Engineer: The target is a YfiR family protein from Simiduia, possibly a single domain of it: MTTILPHDAVAQDRKSSLKAAYIYYFTKFVYWPTESSTRRVCALGSSQDISDALDKVAQKSAGNIEVEFLEQTPDLDTSKCDIVFISNNLAKGQQVNQGTLLVVDEDIQHPEAAVKLVVVNNKLAFVINRTNAKSKNIEISAKLLGLAREVQE

The starting binder is an antibody Fv, numbered sequentially along each chain: VH: QVQLQQPGAELVKPGTSMKLSCKASGYTFTDYFMHWVKQRPGQGLEWIGMIFPLIDIIKYNENFKSKATLTVDKSSSTAYMQFSSLTSEDSAVYYCVRDNEKDYGDPFILYYWGQGTTLTVSS VL: DIVLTQSPASLAVSLGQRATISCRASESLLFRGYDSLHWYQQKPGQPPKLLIFRASNLASGIPVRFSGSGSRTDFTLTINPVEADDVATYYCHQSYNVTMTFGSGTKLEIK

Modelled complex:
């Protein structure tokens, strides 16, 4: 008797791996005000699947990224973060410092988000808001802009 | 050492489909775009498109969207370009090319070239 | 698409003299203080080889007699002095847009 794995469980694991890969490659195509060989990714409200995927990417990065998992608190400090990734609606009001790229997961609405992950035709993609990135002194390469599903001004 | 291995020549009939291969070694295949470039005999270079192996980001030159399909096999570190319905206009040398790191300020510098596959479409 | 217009289409130069190849872009290629314009050399039966990146930076292993200059829309590749090994076709390439384009090429021969 053959056991069929749940489709939703497999799809969610693969999607989390892709989201982590996108966040890794944003570090390669975004220019911060300061130069650094290592970029700090701060994840806020991550599921276990996303947390595991981010840890795996950090391990494979050979020190190019470090990942820190933050909990929403009244005194949350994101000043050390090069990327803040918000994947929970409870954290969607989090503001970020100058020099931080704000990335939000699908279904998260944030007025200052520079990058939003989206699903289009069952494929992961992303939308860029250039004004929001520029307002934080973040410059986005032409390579990343050309790969975006949409670029908003 | 970065290496991109392509078959030297392919001879095919018009109206068929064909899949050109590019086997990569010497680097982490999923970390860089793979580009494809066409060169007809005695003529210049045309950028066909690129694919990012880790996540299915694919961009095509508009002139090639209906002609070519870019794919990868991550397990074998191999990039592919498949043609729809070949014509004599498709006879050319086809290069796969890996770009460079972001650290050079322009990640689309076409630095590492395969030796090219000469495709001949003959009736 | 960004059009790159190379001139001349062909060039014959005596050994030891200067060769100058022009590339003009239909729009500015300036990005973050540098130009997304690159030069390649292609010898018969070989793939292109990078000579100059971002208008003026010499690629690794390329002799200093190759140089690039220009900005925004007007770019120049200079070979000085020209040597026999320089017989090739030269292409400019823009990566300012995702849809990349090449110049039509300049064939260099020894007079």
């Amino acid at each position: 008797m053959t056991t069929i794995l749940p489709h939703d469980a497999v799809a969610q694991d693969r999607k989390s791996s892709l989201k982590a890969a996108y966040i890794y490659y944003f570090t390669k195509f975004v220019y911060w005000p300061t130069e650094s060989s290592t970029r700090r990714v701060c994840a806020l409200g991550s599921s276990q699947d996303i947390s595991d995927a981010l840890d795996k990417v950090a391990q494979k990065s050979a020190g190019n990224i470090e990942v820190e998992f933050l909990e929403q608190t009244p005194d949350l400090d994101t000043s050390k973060c090069d990327i803040v990734f918000i994947s929970n609606n409870l954290a969607k009001g989090q503001q970020v410092n100058q020099g931080t790229l704000l990335v939000v997961d699908e279904d998260i609405q944030h007025p200052e988000a520079a990058v939003k992950l989206v699903v289009v035709n069952n494929k992961l993609a992303f939308v860029i808001n250039r004004t929001n990135a520029k307002s934080k002194n973040i410059e986005i390469s032409a390579k990343l802009l050309g790969l975006a599903r949409e670029v908003q001004e | 050492q970065v290496q991109l291995q392509q078959p030297g020549a392919e001879l095919v009939k018009p109206g068929t489909s064909m899949k050109l291969s590019c086997k990569a070694s010497g680097y982490t295949f999923t970390d860089y775009f793979m580009h494809w470039v066409k060169q007809r005999p005695g003529q210049g270079l045309e950028w066909i498109g690129m694919i990012f192996p880790l996540i299915d980001i694919i961009k095509y030159n508009e002139n090639f969207k209906s002609k070519a399909t870019l794919t990868v096999d991550k397990s074998s570190s191999t990039a592919y370009m498949q043609f729809s319905s070949l014509t004599s206009e498709d006879s050319a040398v086809y290069y796969c090319v890996r770009d460079n790191e972001k650290d050079y300020g322009d990640p689309f510098i076409l630095y590492y070239w395969g030796q090219g596959t000469t495709l001949t479409v003959s009736s | 698409d960004i059009v790159l217009t190379q001139s001349p289409a062909s060039l014959a130069v005596s050994l030891g003299q200067r060769a100058t190849i022009s590339c003009r872009a239909s729009e500015s290629l300036l990005f973050r203080g540098y130009d997304s314009l690159h030069w390649y050399q292609q010898k018969p039966g070989q793939p292109p080889k990078l000579l100059i990146f971002r208008a003026s930076n010499l690629a690794s292993g390329i002799p200093v007699r190759f140089s690039g200059s220009g900005s925004r829309t007007d770019f120049t590749l200079t070979i000085n002095p020209v040597e026999a090994d320089d017989v090739a076709t030269y292409y400019c390439h823009q990566s300012y847009n995702v849809t990349m384009t090449f110049g039509s090429g300049t064939k260099l021969e020894i007079k």

How does it sit on the target?

Analyst: Structures and outcomes here are computed, not measured, with each change judged by how convincing the predicted interface looks. Heavy CDR-H2 lays Phe52, Leu54, Ile55 and Ile57 against a largely helical patch made of target Leu18, Ala21, Tyr22, Tyr25 and Leu147. Heavy Phe33 meets target Phe29 and Leu147, while CDR-H3 reaches Phe29 and Lys143. Light Phe31 and Arg32 rest on target loops around Tyr31, and that arginine forms a salt bridge with target Glu139.

Engineer: What happens with heavy I55L and heavy F108N together?

Analyst: The candidate ranks about level with the start, which stays the best design so far. In CDR-H2, Leu55 keeps the isoleucine's contact with target Tyr22 but lets go of Leu18. In CDR-H3, Asn108 lies against target Lys143 as the phenylalanine does, and heavy Met50 now touches that lysine too. An aromatic ring at 108 seems dispensable, at least in this pairing.

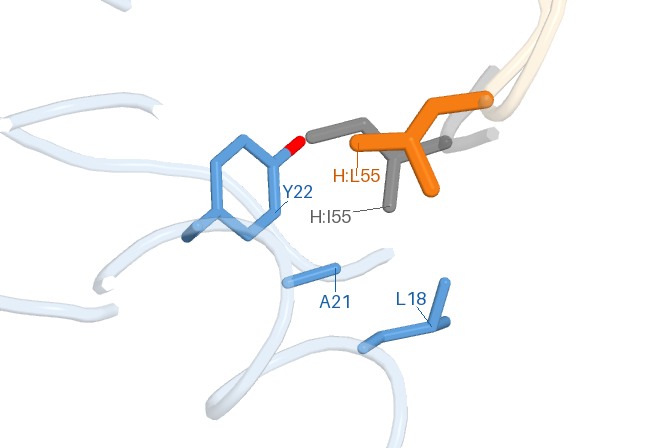
Heavy I55L near target Leu18, Ala21 and Tyr22, with the old side chain gray, the new one orange and target residues blue. These views use one predicted model apiece and draw its polar contacts as dashes; the description keeps to bonds found in a majority of the models.

Engineer: And heavy T30I with light R32E?

Analyst: It ranks worse. Heavy Thr30 only grazes target Tyr25, whereas light Arg32, in CDR-L1, rests on target Tyr31 and pairs with Glu139. A glutamate there would face another negative charge, a plausible cause. But the variant has no reliable placement on the target, and either substitution could contribute.

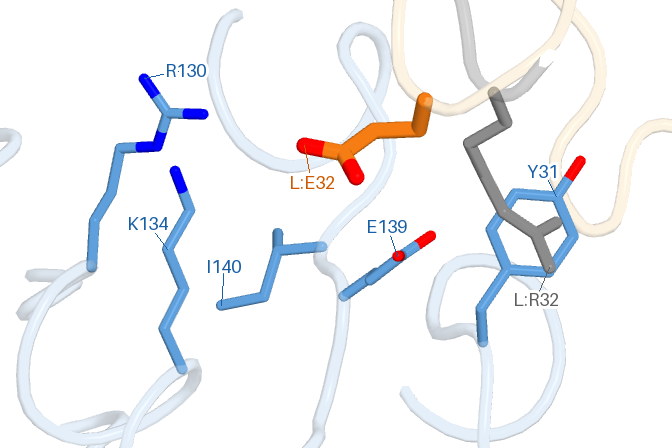
Light R32E with target Tyr31, Arg130, Lys134, Glu139 and Ile140.

Engineer: What about heavy G105I with light R32A?

Analyst: Predicted affinity falls, and again the model cannot place the binder with confidence. Alanine brings no repulsion, but it can neither form the salt bridge nor cover target Tyr31 as arginine does. Meanwhile heavy Gly105, which just brushes that tyrosine from CDR-H3, becomes a branched residue that restricts the backbone. The two effects cannot be separated.

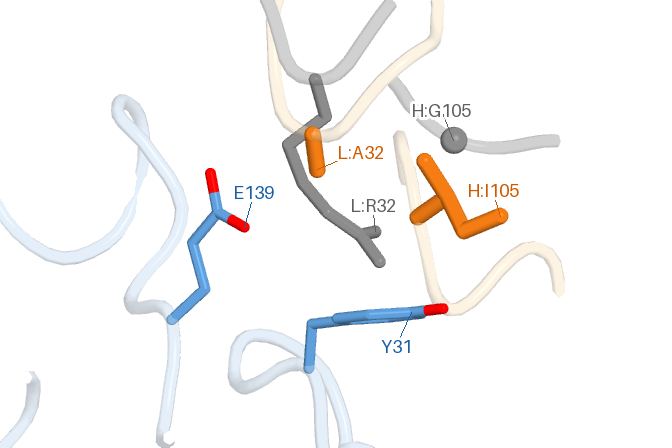
Light R32A and heavy G105I with target Tyr31 and Glu139.

Engineer: How does heavy F108V do alone?

Analyst: It underperforms in silico. Phe108 lies against target Lys143, and with valine no dependable pose emerges. Since the candidate carrying asparagine holds its rank, losing the ring may not be the whole explanation. Valine branches right beside the backbone, which might suit this loop poorly.

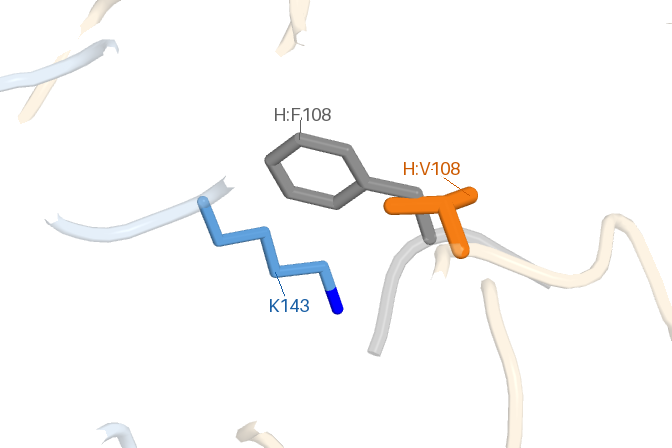
Heavy F108V beside target Lys143.

Engineer: Suppose heavy D99E is combined with light R32E.

Analyst: Predicted affinity decreases, leaving the binder's position uncertain. Heavy Asp99 in CDR-H3 is only marginally in contact with target Lys143, and glutamate lengthens it without changing its charge. Light Arg32 again gives up the charge that complements target Glu139. Every candidate replacing that arginine ranks worse, which suggests it matters, though each carries a second substitution.

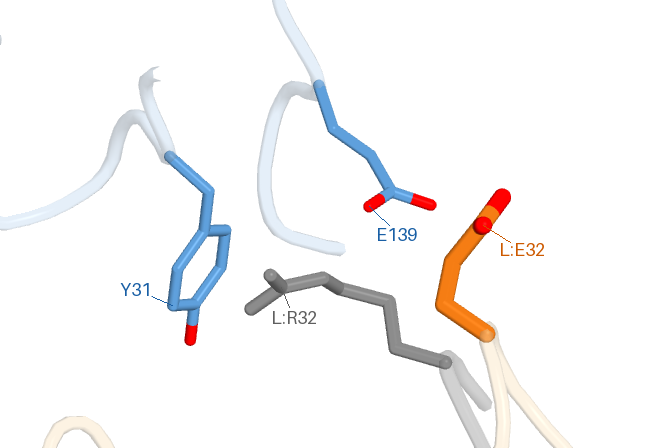
Light R32E, with the variant laid onto the earlier design's pose, near target Tyr31 and Glu139.

Engineer: What does heavy G105L do by itself?

Analyst: This candidate ranks worse than the start. Glycine sits at the edge of target Tyr31, and leucine could in principle add a hydrophobic contact, but the prediction settles on no trustworthy arrangement. The loop may need glycine's flexibility or small size in this setting.

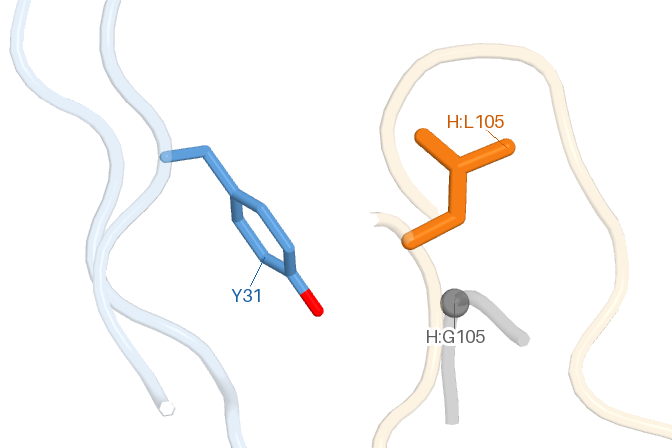
Heavy G105L next to target Tyr31.

Engineer: How about heavy F52L with light F31I?

Analyst: Predicted affinity is essentially unchanged, so neither is kept. Heavy Leu52 in CDR-H2 still leans on target Tyr25. Light residue 31 moves from target Tyr31 and Ser141 to Ala142. Together, these positions appear to tolerate smaller hydrophobic side chains in place of rings.

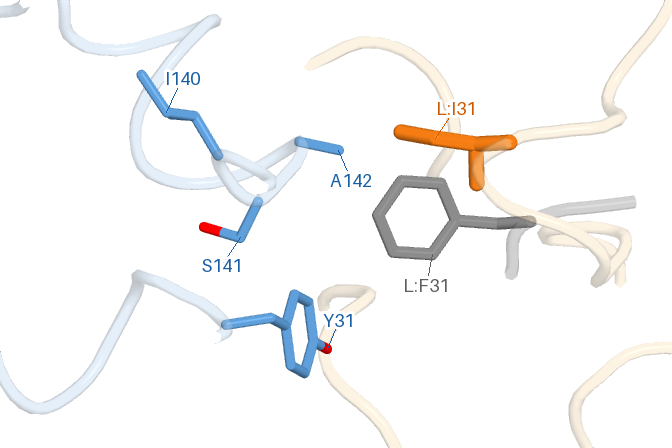
Light F31I among target Tyr31, Ile140, Ser141 and Ala142.

Engineer: And heavy G105L paired with heavy F108L?

Analyst: The pair ranks about the same as the start, which remains the best design so far. Leu105 makes a backbone hydrogen bond to target Tyr31, Leu108 keeps the contact with target Lys143, and heavy Asp106 gains a salt bridge to that lysine. Because G105L alone ranks worse, its effect evidently depends on position 108. Perhaps a smaller residue there lets the loop rearrange.

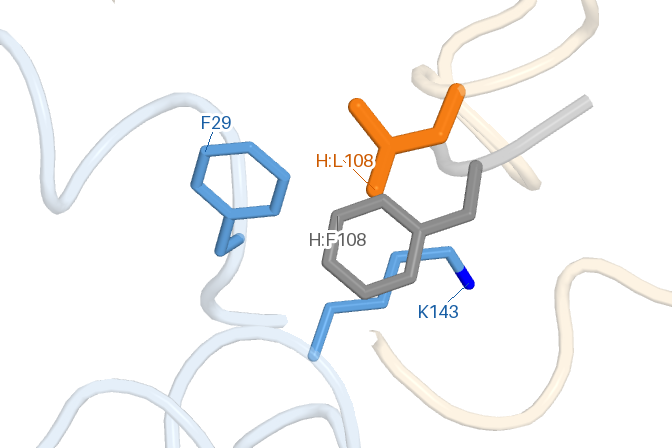
Heavy F108L with target Phe29 and Lys143.

Engineer: What comes of heavy L54P?

Analyst: Predicted affinity rises sharply, and this becomes the best design so far. Leu54 touches target Ala21 and Tyr25, while proline keeps only Tyr25. The binder shifts, however, and its CDR-H2 neighbours find new partners: Phe52 reaches target Phe29, Ile55 reaches Tyr25, and Ile57 reaches Phe126 on a strand. Proline is compact and restrains the backbone, so it may hold the loop in a shape that fits these aromatics better.

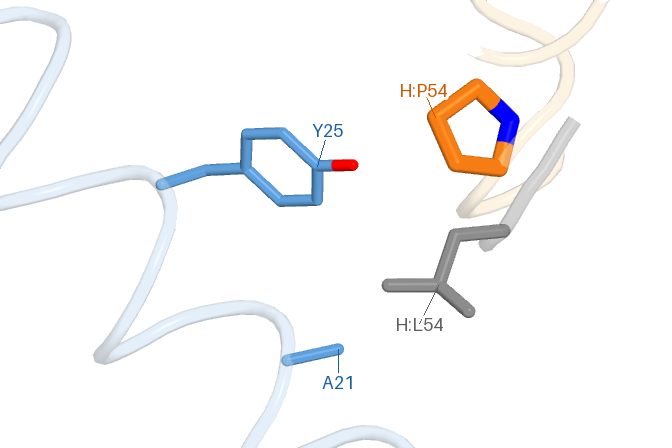
Heavy L54P with target Ala21 and Tyr25.

Engineer: With Pro54 in place, what does heavy I55F do?

Analyst: The ranking hardly moves, and Ile55 stays. Phenylalanine retains target Tyr22 and Tyr25 and extends to Phe126 and Leu147, while the backbone of heavy Thr30 gains a hydrogen bond to Tyr25. However, light Phe31 leaves target Tyr31 and Ser141, and light Arg32 comes near the similarly charged target Arg130. Gains on one side may be cancelled on the other.

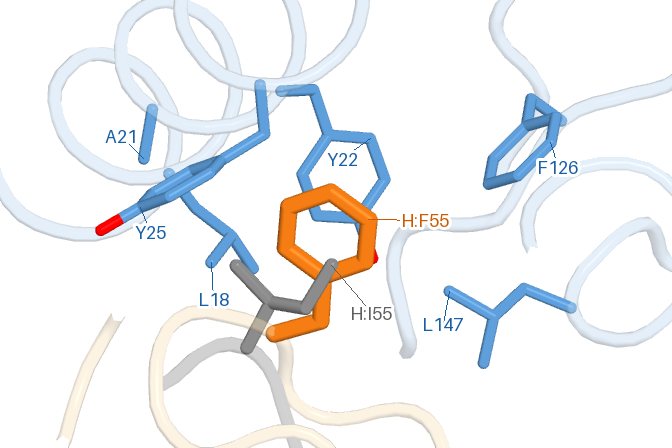
Heavy I55F among target Leu18, Ala21, Tyr22, Tyr25, Phe126 and Leu147.

Engineer: What about heavy G105R with light V98T?

Analyst: That outperforms the best design so far in silico, and both substitutions carry forward. In the shifted pose, Gly105 already has a backbone hydrogen bond to target Tyr31. Arginine keeps it and lies along target Phe29, Val30 and Tyr31, where its long hydrocarbon stem could cover nonpolar surface. Light Thr98 in CDR-L3 touches target Gly146 just as valine does. Light Phe31 picks up target Glu139, while heavy Lys59 loses Leu147 and a hydrogen bond to the Ala148 backbone. The added packing at 105 is an appealing explanation, but neither substitution is isolated.

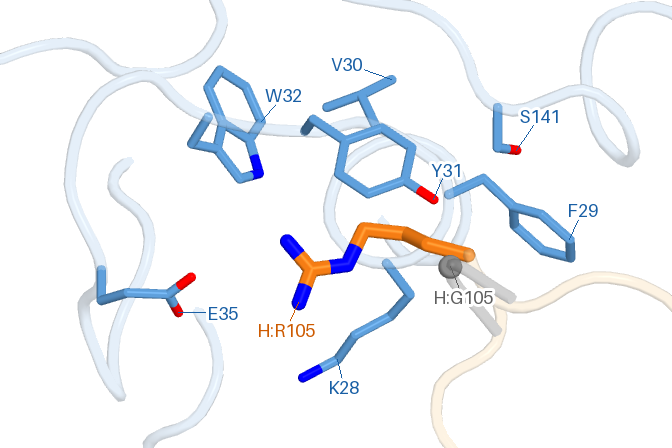
Heavy G105R with target Lys28, Phe29, Val30, Tyr31, Trp32, Glu35 and Ser141.

Engineer: From there, how do heavy R105V and light F31M fare?

Analyst: Predicted affinity decreases, so both are dropped. Val105 preserves the backbone bond and the contacts with target Phe29 and Tyr31, but exchanges Val30 for Ser141. Light Met31 touches target Ala142 instead of Tyr31 and Glu139, and heavy Met50 gains target Gly146. Valine may be too short to span its patch, though the methionine could also be responsible.

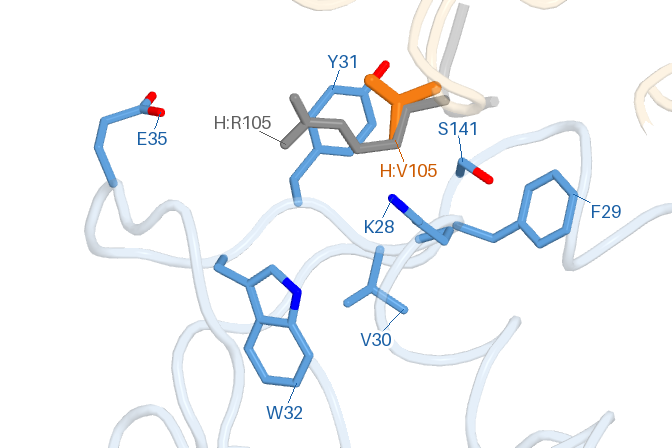
Heavy R105V with target Lys28, Phe29, Val30, Tyr31, Trp32, Glu35 and Ser141.

Engineer: And heavy R105L with heavy F108Q?

Analyst: This ranks better and takes over as the best design so far. Leu105 reaches the same target Phe29, Val30 and Tyr31 as arginine and keeps the backbone bond, so positive charge seems unnecessary. Gln108 stays against target Lys143. Heavy Phe33 also gains that lysine, and heavy Phe52 and Lys59 gain target Leu147, although light Phe31 leaves target Tyr31 and Glu139. The credit belongs to the pair. Once more, Leu105 is accommodated when Phe108 is also replaced.

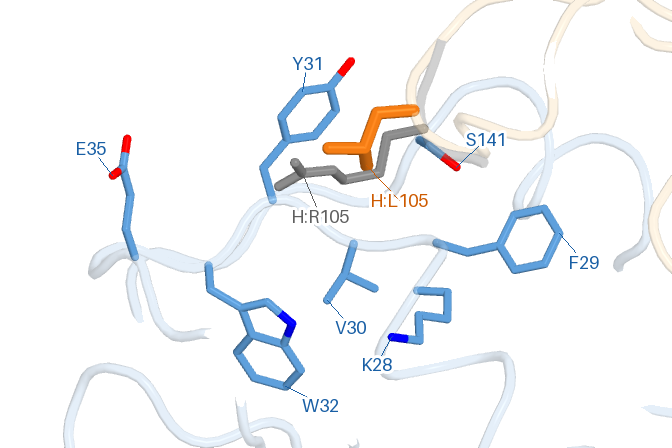
Heavy R105L with target Lys28, Phe29, Val30, Tyr31, Trp32, Glu35 and Ser141.

Engineer: What is the effect of heavy D106S?

Analyst: Predicted affinity falls, and Asp106 is retained. Serine keeps the backbone hydrogen bond to target Lys143, but heavy Asn100 loses its own bond to that lysine. Light Phe31 also slides from target Ala142 and Leu145 back to Tyr31 and Glu139. Aspartate may help by shaping the loop or by keeping negative charge near the lysine, which its direct contact alone would not reveal.

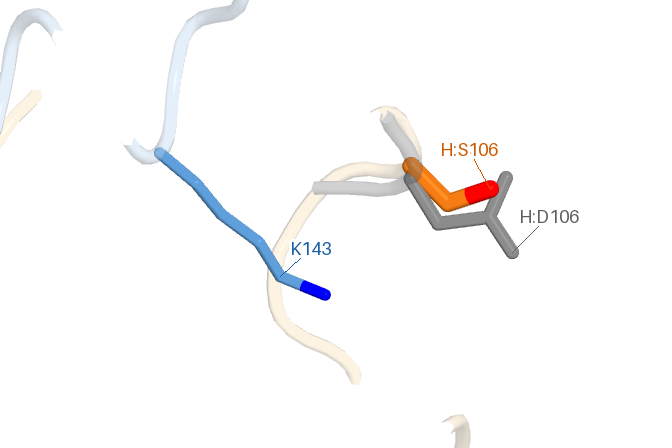
Heavy D106S beside target Lys143.

Engineer: What about heavy F33Y with heavy N100S?

Analyst: It ranks far worse, with no credible pose, and is discarded. Phe33 in CDR-H1 nestles among target Phe29, Lys143 and Leu147, where an extra hydroxyl could be crowded or lack a partner. Asn100 hydrogen-bonds to target Lys143, and the shorter serine may not reach. Both disturb the surroundings of the same lysine, so the blame cannot be divided.

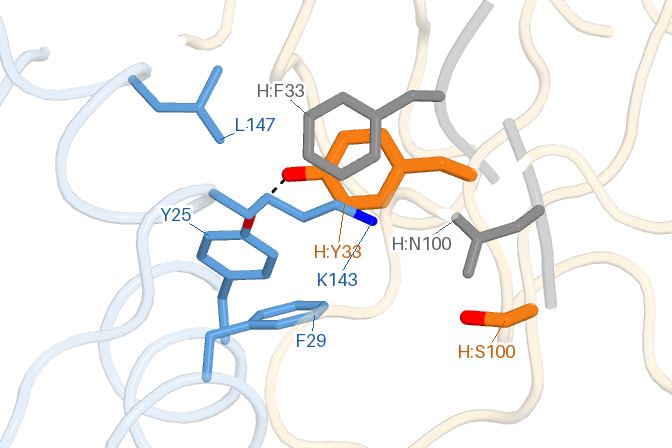
Heavy F33Y and heavy N100S with target Tyr25, Phe29, Lys143 and Leu147.

Engineer: Which design comes out best overall?

Analyst: The one with heavy L54P, G105L and F108Q and light V98T. It ranks far better than the start and has a confident predicted interface. Its sequence is: VH: QVQLQQPGAELVKPGTSMKLSCKASGYTFTDYFMHWVKQRPGQGLEWIGMIFPPIDIIKYNENFKSKATLTVDKSSSTAYMQFSSLTSEDSAVYYCVRDNEKDYLDPQILYYWGQGTTLTVSS VL: DIVLTQSPASLAVSLGQRATISCRASESLLFRGYDSLHWYQQKPGQPPKLLIFRASNLASGIPVRFSGSGSRTDFTLTINPVEADDVATYYCHQSYNTTMTFGSGTKLEIK

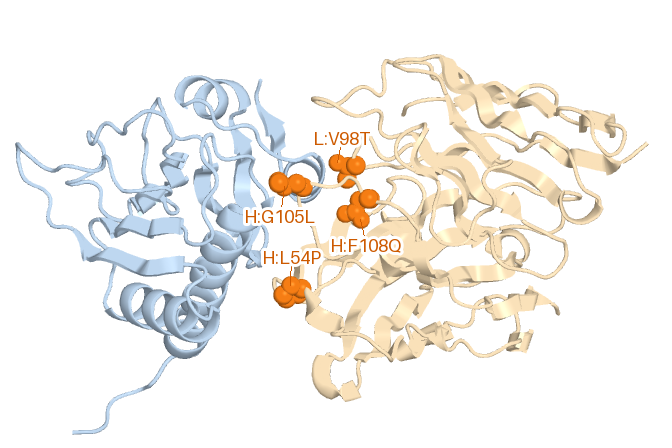
The whole final complex, with the target pale blue, the binder pale orange and side chains that differ from the start as orange spheres.

Engineer: So what does this target want from a binder?

Analyst: The predictions favor hydrophobic cover over target Tyr22, Tyr25, Phe29, Phe126 and Leu147, supplied by heavy Phe33, Phe52, Ile55 and Ile57. Proline at heavy 54 is the clearest single gain, while more bulk at 55 brings no net benefit.

Around target Lys143 they favor polar and acidic partners: a salt bridge from heavy Asp99, a hydrogen bond from Asn100, and backbone bonds from Asp103 and Asp106, with Gln108 alongside. Heavy Tyr104 covers target Tyr25, Lys28 and Phe29. In the shifted pose, heavy 105 suits a side chain long enough to span target Phe29 to Tyr31, such as arginine or, with Gln108, leucine. Light Arg32 provides the positive charge opposite target Glu139.

They disfavor valine at heavy 108, serine at heavy 106, and leucine added alone at heavy 105 in the starting design. Replacing light Arg32, or heavy Phe33 and Asn100, also looks risky, though that evidence comes only from paired substitutions.